# Fitting a nanobody to a carrier domain, one side chain at a time

A surface that mixes oily and charged groups poses a double problem. A partner must cover the nonpolar side chains closely, yet leave no charge or hydroxyl buried without compensation. The target here, a carrier domain-containing protein from Actinomycetes, offers such a site: a largely helical surface where leucines and valines lie among serine, threonine and acidic residues.

Target sequence: MSDTATIDPVLREQVVETICDLLPRVLKREVAGASESTTLMDDLGMSSTTGLELVLELEDRLEREISVEDLGRDNFETVGTLADYVAGNLLPEDE

Starting nanobody: QVQLVESGGGLVQAGGSLRLSCAASGSLRGILSMGWYRQAPGKQRELVAAIYAFFDIDYADSVKGRFTISRDNAKNTVYLQMNSLKPGDTAVYYCNLELLSRGSSSNYWGQGTQVTVSS

Structure prediction before any mutation:
């Protein structure tokens, strides 16, 4: 029964870096010192609108669709929690 | 294409309760918000309550503490529980869904359901 859907740590690190690269663009301001521990709502004031825009930009950068069906507030707590969600929720792609 | 199906309106005495439902179907990727607006005769349509995708619920000041919005994600359905209804709540209530896509947004509206609160 135990679901072993562990996140690929290489992919997760790529997603963390990509999120950090995208934050200034999405928030339209400089974002200094972003890391996986950065709190998106508290530190950066991310709204539902900018959060969804970030996910759409992530899809473009990763060239993969991301399932948003289970995406919720807890996933936007930190860069790290968002990266966990994204890395674990990529939709299948054509080869 | 998006379809919204509303139900739950009607006539109720002041102090009573009603529960509105709005089920969304179709191409629903990128839901930014689902919610309810209302319009009384001769007035502009106004926000009653909205649930945003990830973070916030917003209520009009006039309904705080009396109305509760909730969402069933599995059914893409939003509910408005209306308690302690007043004659001033009489209006047509419209379901609203906002989808966000790259570079644009789209708003979809239900046909409206009448809520009449008698004294």
């Amino acid at each position: 029964m135990s679901d072993t859907a562990t996140i690929d740590p290489v992919l997760r690190e790529q997603v963390v870096e990509t999120i950090c690269d995208l934050l200034p663009r999405v928030l339209k301001r400089e974002v200094a010192g972003a890391s996986e521990s950065t709190t998106l709502m508290d530190d950066l004031g991310m709204s539902s609108t900018t959060g969804l825009e970030l996910v759409l930009e992530l899809e473009d950068r990763l060239e993969r669709e991301i399932s948003v069906e289970d995406l919720g507030r807890d996933n936007f707590e930190t860069v790290g929690t968002l990266a966990d969600y994204v890395a674990g929720n990529l939709l299948p792609e054509d080869e | 294409q998006v379809q919204l199906v509303e139900s739950g309106g009607g006539l109720v005495q002041a102090g009573g309760s009603l529960r509105l439902s709005c089920a969304a179907s179709g191409s629903l990727r990128g839901i930014l918000s689902m919610g309810w607006y209302r319009q009384a005769p001769g007035k502009q349509r106004e926000l009653v309550a909205a649930i945003y995708a990830f973070f916030d619920i917003d209520y009009a000041d006039s309904v705080k503490g009396r109305f509760t919005i909730s969402r069933d994600n599995a059914k893409n359905t939003v509910y408005l529980q209306m308690n302690s209804l007043k004659p001033g709540d009489t209006a047509v209530y419209y379901c609203n869904l906002e989808l966000l896509s790259r570079g644009s947004s789209s708003n979809y509206w239900g046909q409206g359901t009448q809520v009449t609160v008698s004294s």

Structures and outcomes alike are computed, with every effect on binding taken from a model's assessment of the predicted interface rather than from experiment. Numbering runs sequentially along each chain, not by an antibody scheme.

At the start, the binder's CDR2 loop sets Y52, F54 and F55 against the target around S48, L52 and F76. From CDR1, R29 pairs with target E59 and L32 rests on target T49. From CDR3, L100 meets target L52 and R102 reaches target E59 and D60. Each round mutates the current lead, the best nanobody so far, and is judged against it.

## Round 1: R29H

R29H is predicted to strengthen binding and is carried forward. The arginine forms a salt bridge with target E59 and a hydrogen bond to the backbone of target I66. Histidine instead hydrogen-bonds to E59 and lies against it, while binder F55 loses a backbone hydrogen bond to target S48. The contacts do not clearly explain the gain, but this salt bridge appears dispensable.

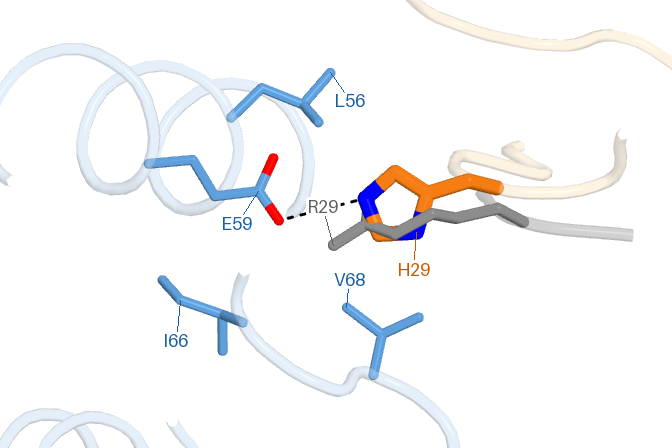
R29H near target E59 and I66, with the old side chain gray, the new one orange and target residues blue. Here and below, any dashes link polar atoms that lie close in one sampled model; the text follows the consensus of the predictions, so the two can differ.

## Round 2: L32V

L32V is predicted to be very damaging. Leucine contacts target S48, T49 and L52, whereas the valine variant cannot be placed reliably on the target. A shorter side chain that branches close to the backbone may fit this spot poorly.

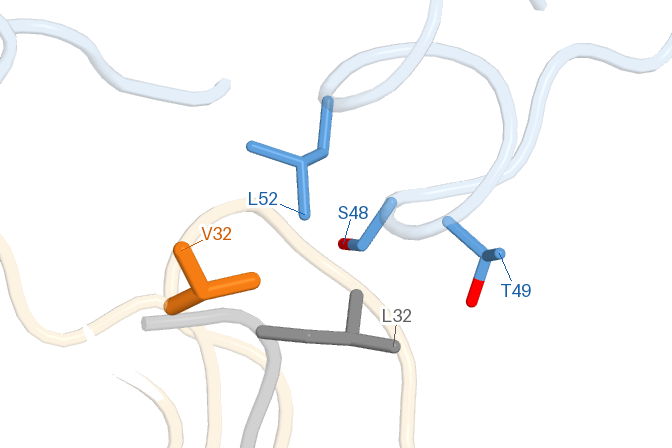
L32V beside target S48, T49 and L52.

## Round 3: S101W

S101W is predicted to be tolerated, without displacing the current lead. Serine only grazes target L56, and tryptophan finds no lasting partner. A large ring seems to offer little where it has nothing to cover.

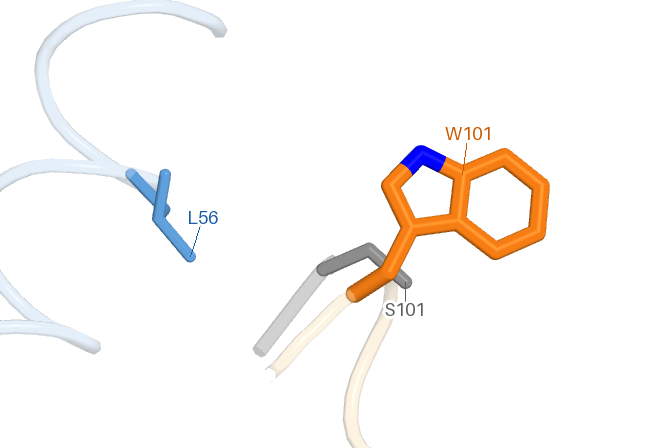
S101W near target L56.

## Round 4: F54L

With F54L, predicted binding is much weaker. The phenylalanine lies against target L52, L71 and F76, and with leucine no dependable complex emerges. Both residues are hydrophobic, so the ring's size and flat shape probably matter.

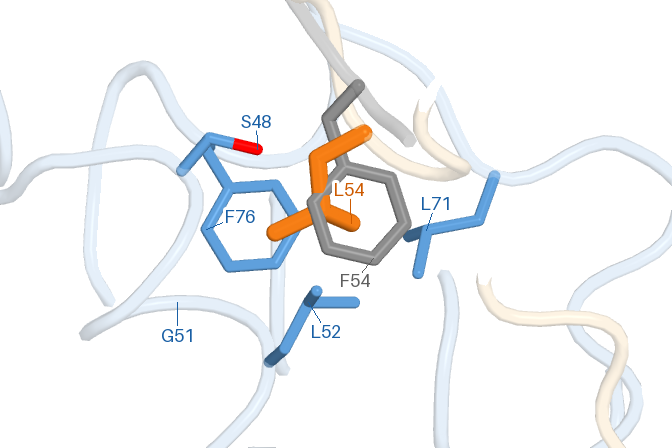
F54L among target L52, L71 and F76.

## Round 5: L32N

L32N is expected to help, and it joins H29 in the current lead. Asparagine keeps leucine's contacts with target T49 and L52 and adds a hydrogen bond to T49, while binder F54 and D56 settle against target S48. Like leucine, and unlike valine, asparagine branches one carbon out from the beta carbon. It plausibly preserves the fit while giving the threonine a polar partner.

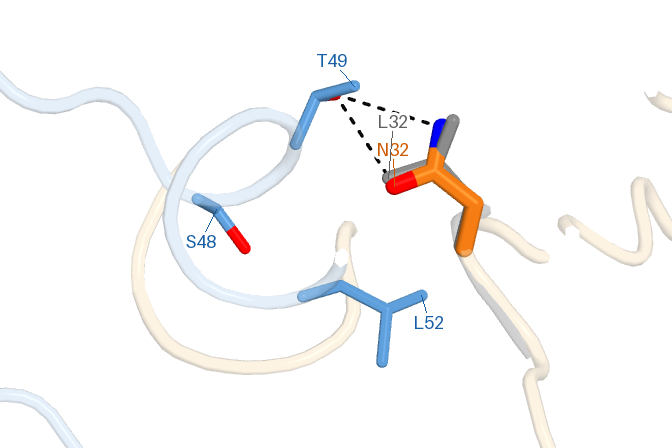
L32N beside target S48, T49 and L52.

## Round 6: A53F/F54V

A53F/F54V is predicted to weaken binding. Binder position 53 trades a backbone hydrogen bond to target S48 for a glancing contact with target L71. V54 retains target L71 and F76 and bonds to the backbone of target R73, but leaves G51 and L52 and loses the hydrogen bond to S48. Moving the ring one position along apparently fails to reproduce its packing, though neither mutation can be blamed alone.

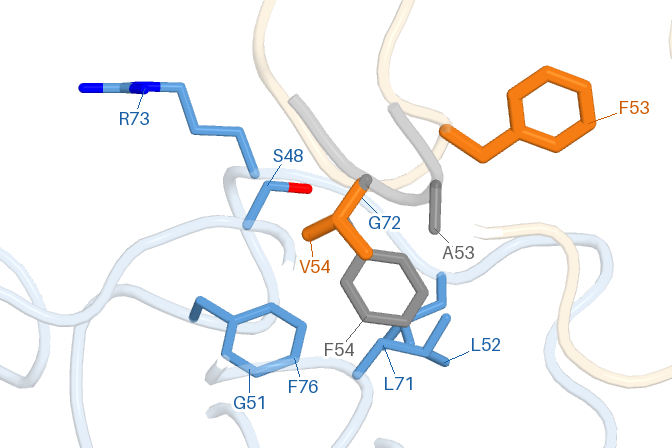
A53F/F54V with target S48, L52, L71 and F76.

## Round 7: S101Y/R102E

S101Y/R102E is predicted to be tolerated, and the current lead stays. Tyrosine, like tryptophan before it, makes no persistent contact. R102 lies on target L56 and forms salt bridges with target E57 and D60, though it also approaches the positive target R25. Glutamate gives up those bridges and sits near the negative D60. The contacts do not explain why this costs so little, although exposed ion pairs often contribute only modestly.

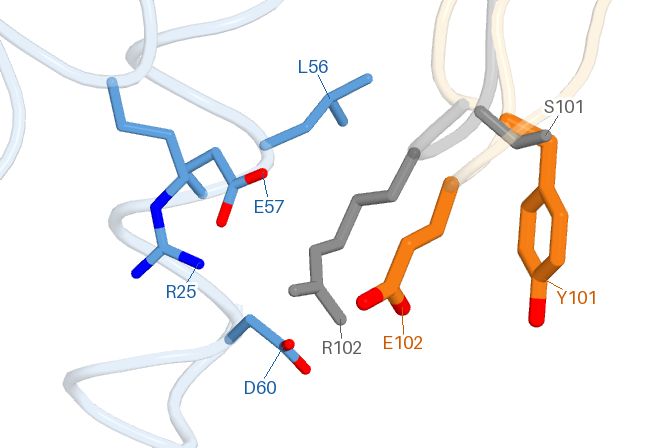
S101Y/R102E near target R25, L56, E57 and D60.

## Round 8: G30L

G30L is expected to hurt. Glycine scarcely reaches target L52, while leucine covers target L52, L56 and V68. However, binder D56 loses both its packing on target S48 and its hydrogen bond to that residue's backbone. The added bulk may shift the neighboring loops, or CDR1 may need glycine's conformational freedom.

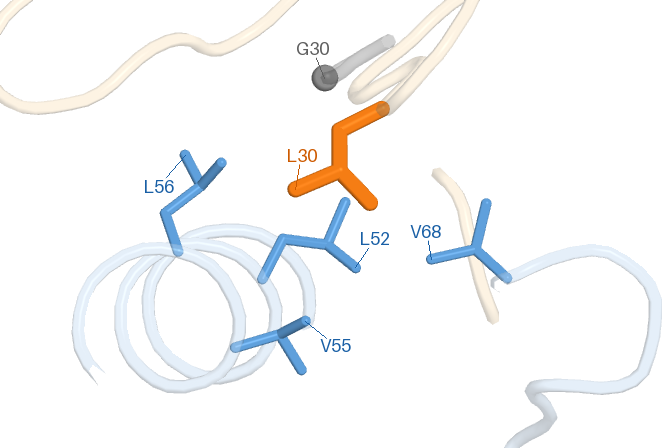
G30L facing target L52, L56 and V68.

## Round 9: F54L

F54L, now in the presence of N32, is again predicted to weaken binding, though less severely. Leucine keeps the backbone hydrogen bond to target S48 and the contacts with target G51, L71 and F76, but loses target L52. The smaller side chain seems unable to span the whole hydrophobic patch.

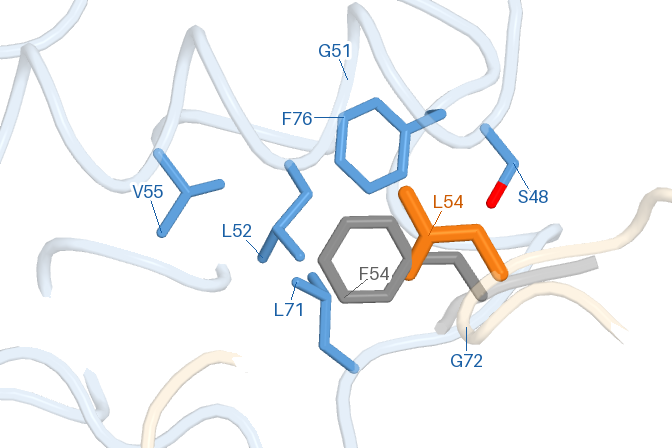
F54L with target S48, G51, L52, L71 and F76.

## Round 10: A53I

A53I is predicted to be advantageous and is retained alongside H29 and N32. Alanine contributes a backbone hydrogen bond to target S48, whereas isoleucine rests on target L52. Next door, binder F54 extends its contacts to target V55 and V68. The isoleucine probably both covers nonpolar surface and seats the neighboring ring more fully.

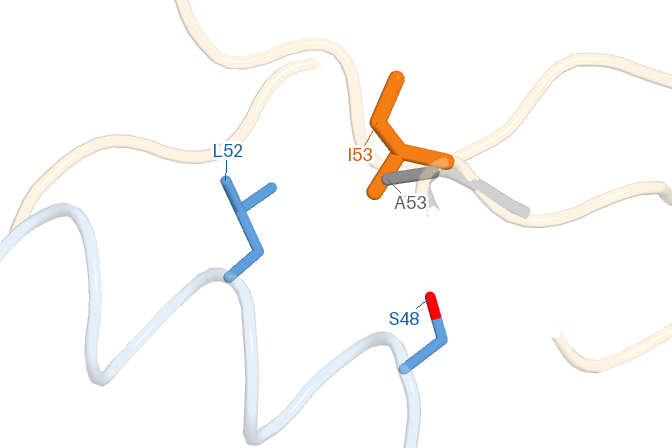
A53I beside target S48 and L52.

## Round 11: I31W/Y52D

I31W/Y52D is predicted to be highly damaging. In the current lead, I31 brushes target L52 and Y52 lies on target S48, but the variant has no trustworthy bound arrangement. Crowding by tryptophan or the exchange of a ring for a charge could be responsible, and this round cannot separate them.

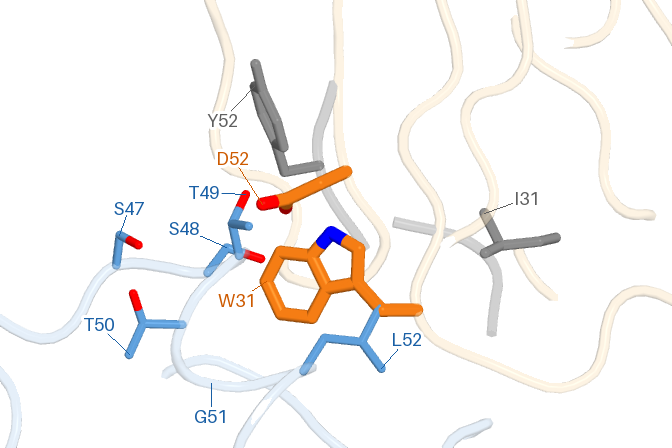
I31W/Y52D laid onto the earlier design's pose, near target S48, T49 and L52.

## Round 12: I53F

Predicted binding is far weaker with I53F. Isoleucine's packing on target L52 gives way to a faint contact with target S48, and binder F54 loses target G51, V55 and V68. Position 53 appears to have room for more than alanine, but an aromatic ring seems to unseat its neighbor.

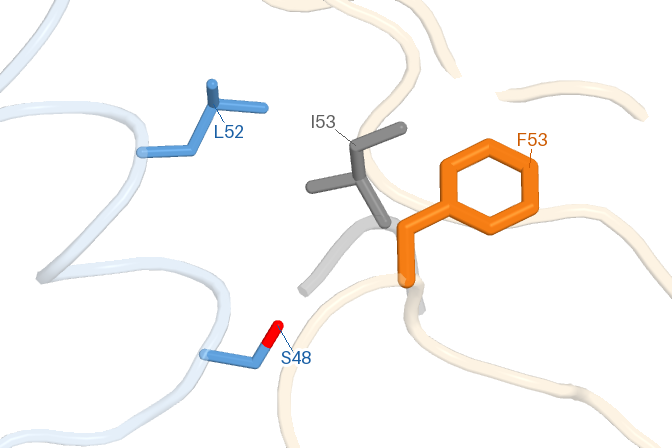
I53F near target S48 and L52.

## Round 13: D56R

D56R is expected to hurt considerably. Aspartate sits against target S48 and hydrogen-bonds to its backbone. Arginine holds no stable contact, and binder F54 loses target V55 and V68. A short carboxylate can accept a hydrogen bond from a backbone NH, a role that arginine's long donor side chain cannot fill.

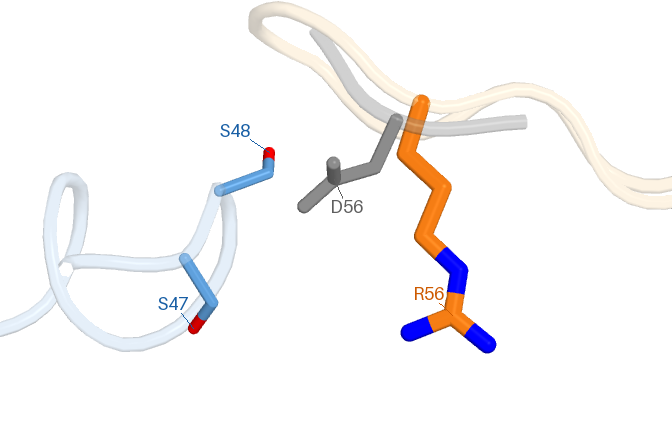
D56R beside target S47 and S48.

## Round 14: G30L

G30L, this time with I53 present, is predicted to weaken binding sharply. Where glycine only skims target L52, leucine reaches target L56 and V68. Binder F54 gains target G72 and R73 but loses target L52, V55 and its backbone hydrogen bond to S48. As in round 8, new contacts at position 30 seem to come at the expense of CDR2.

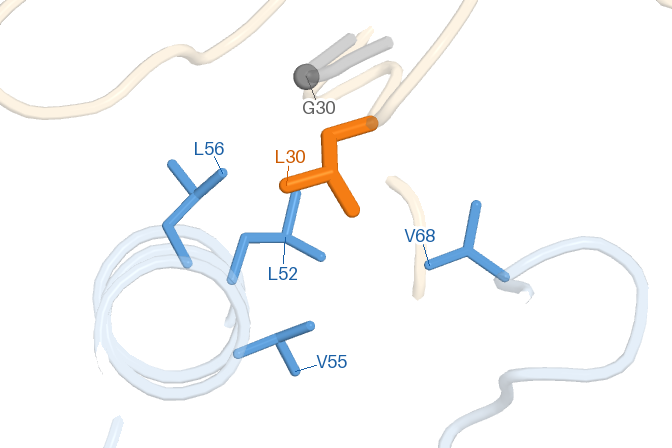
G30L with target L52, V55, L56 and V68.

## Round 15: L100I

L100I is predicted to be severely damaging. Both isomers contact target L52, and the visible change is that binder F54 loses target V55. This hardly explains so large an effect, though branching next to the backbone might constrain CDR3.

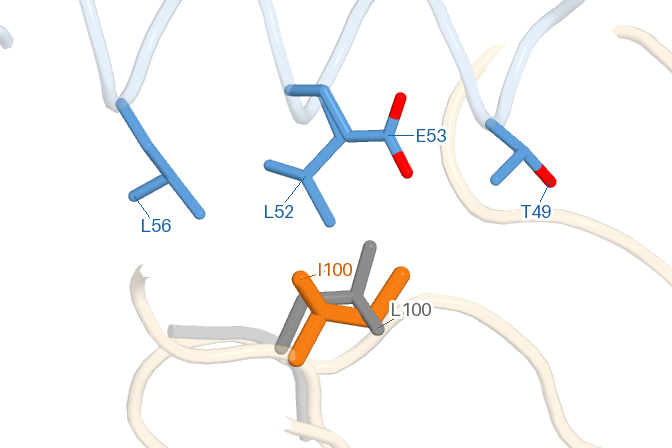
L100I facing target T49, L52, E53 and L56.

## Round 16: H29K/L100M

H29K/L100M is predicted to strengthen binding, and both mutations enter the current lead. Lysine gives up histidine's hydrogen bond to target E59 and only loosely approaches target E59 and E65. Methionine extends leucine's contact with target L52 to T49, E53 and L56, and binder R102 also settles on L56. A flexible, unbranched chain lying along the helix is a plausible source of the gain, but neither mutation is tested alone.

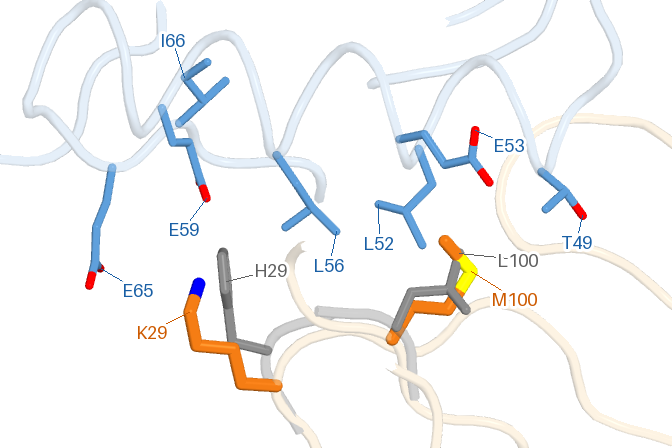
H29K/L100M with target T49, L52, E53, L56, E59 and E65.

## Round 17: F54W

F54W is expected to hurt badly. Tryptophan keeps most of phenylalanine's partners and adds a hydrogen bond to the backbone of target L71, but loses target V55. The contacts alone do not account for the size of the penalty. Together with the leucine results, it suggests a site closely matched to a phenyl ring.

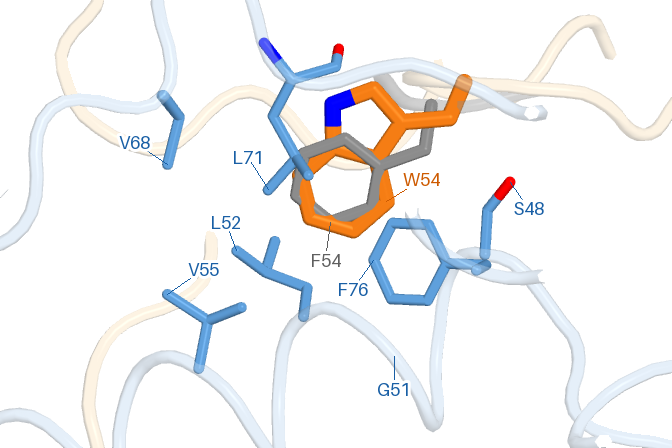
F54W among target L52, V55, V68, L71 and F76.

## Round 18: M100D

M100D makes predicted binding much weaker. Methionine's packing on target T49, L52, E53 and L56 disappears, leaving a carboxylate near the negative E53. Binder R102 also loses its salt bridge with target E57, and binder F55 its backbone hydrogen bond to target S48. Lost nonpolar cover and charge repulsion probably act together.

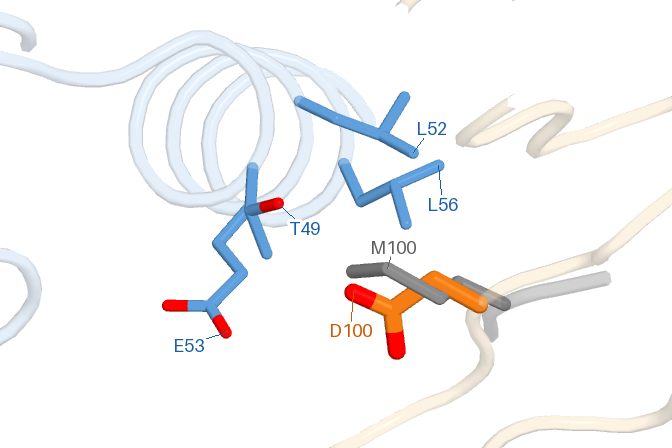
M100D beside target T49, L52, E53 and L56.

## Round 19: Y52R

Y52R is predicted to weaken binding greatly. Arginine contacts target S48 as tyrosine does, but binder F55 loses its backbone hydrogen bond to S48 and binder D56 no longer packs there. A new salt bridge between binder K29 and target E59 does not compensate. The tyrosine ring may help organize CDR2 around the serine.

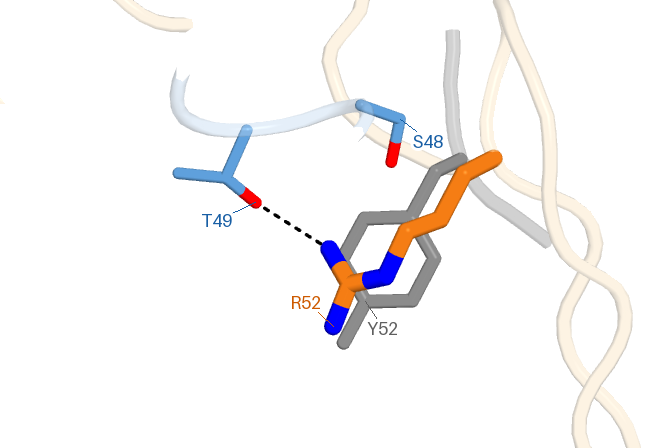
Y52R near target S48 and T49.

## The final design

The best design overall comes from round 16 and differs from the start by R29K/L32N/A53I/L100M. Its predicted binding is much stronger than the starting nanobody's, and its interface is modelled with confidence.

Final nanobody: QVQLVESGGGLVQAGGSLRLSCAASGSLKGINSMGWYRQAPGKQRELVAAIYIFFDIDYADSVKGRFTISRDNAKNTVYLQMNSLKPGDTAVYYCNLELMSRGSSSNYWGQGTQVTVSS

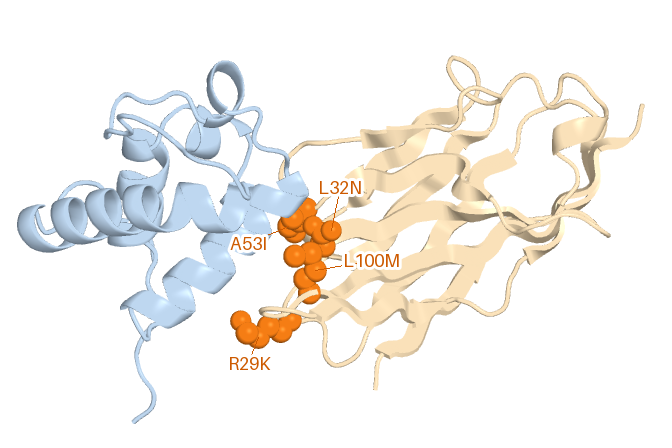
The whole final complex, with the target pale blue, the binder pale orange and side chains that differ from the start as orange spheres.

## What this target wants from a binder

The predictions favor an interface centered on CDR2. Binder position 54 suits phenylalanine, which spans target G51, L52, V55, V68, L71 and F76, with isoleucine at 53 covering target L52. Binder F55, never varied, lies against target M41, S47, S48, R73 and F76.

Around target S48 and T49, they favor tyrosine at binder position 52 and short hydrogen-bonding side chains, aspartate at 56 and asparagine at 32. Position 100 appears to want a nonpolar chain without beta branching, such as methionine, though its advantage over leucine is seen only together with H29K. The salt bridges from binder positions 29 and 102 seem less important, and position 101 accepts large rings without benefit.

The predictions argue against bulk at binder position 30, an aromatic ring at 53, a smaller or larger side chain at 54, valine at 32, arginine at 52 or 56, and isoleucine or aspartate at 100. Extra contacts are not expected to help when they disturb the seating of binder F54 or the hydrogen bonds around target S48.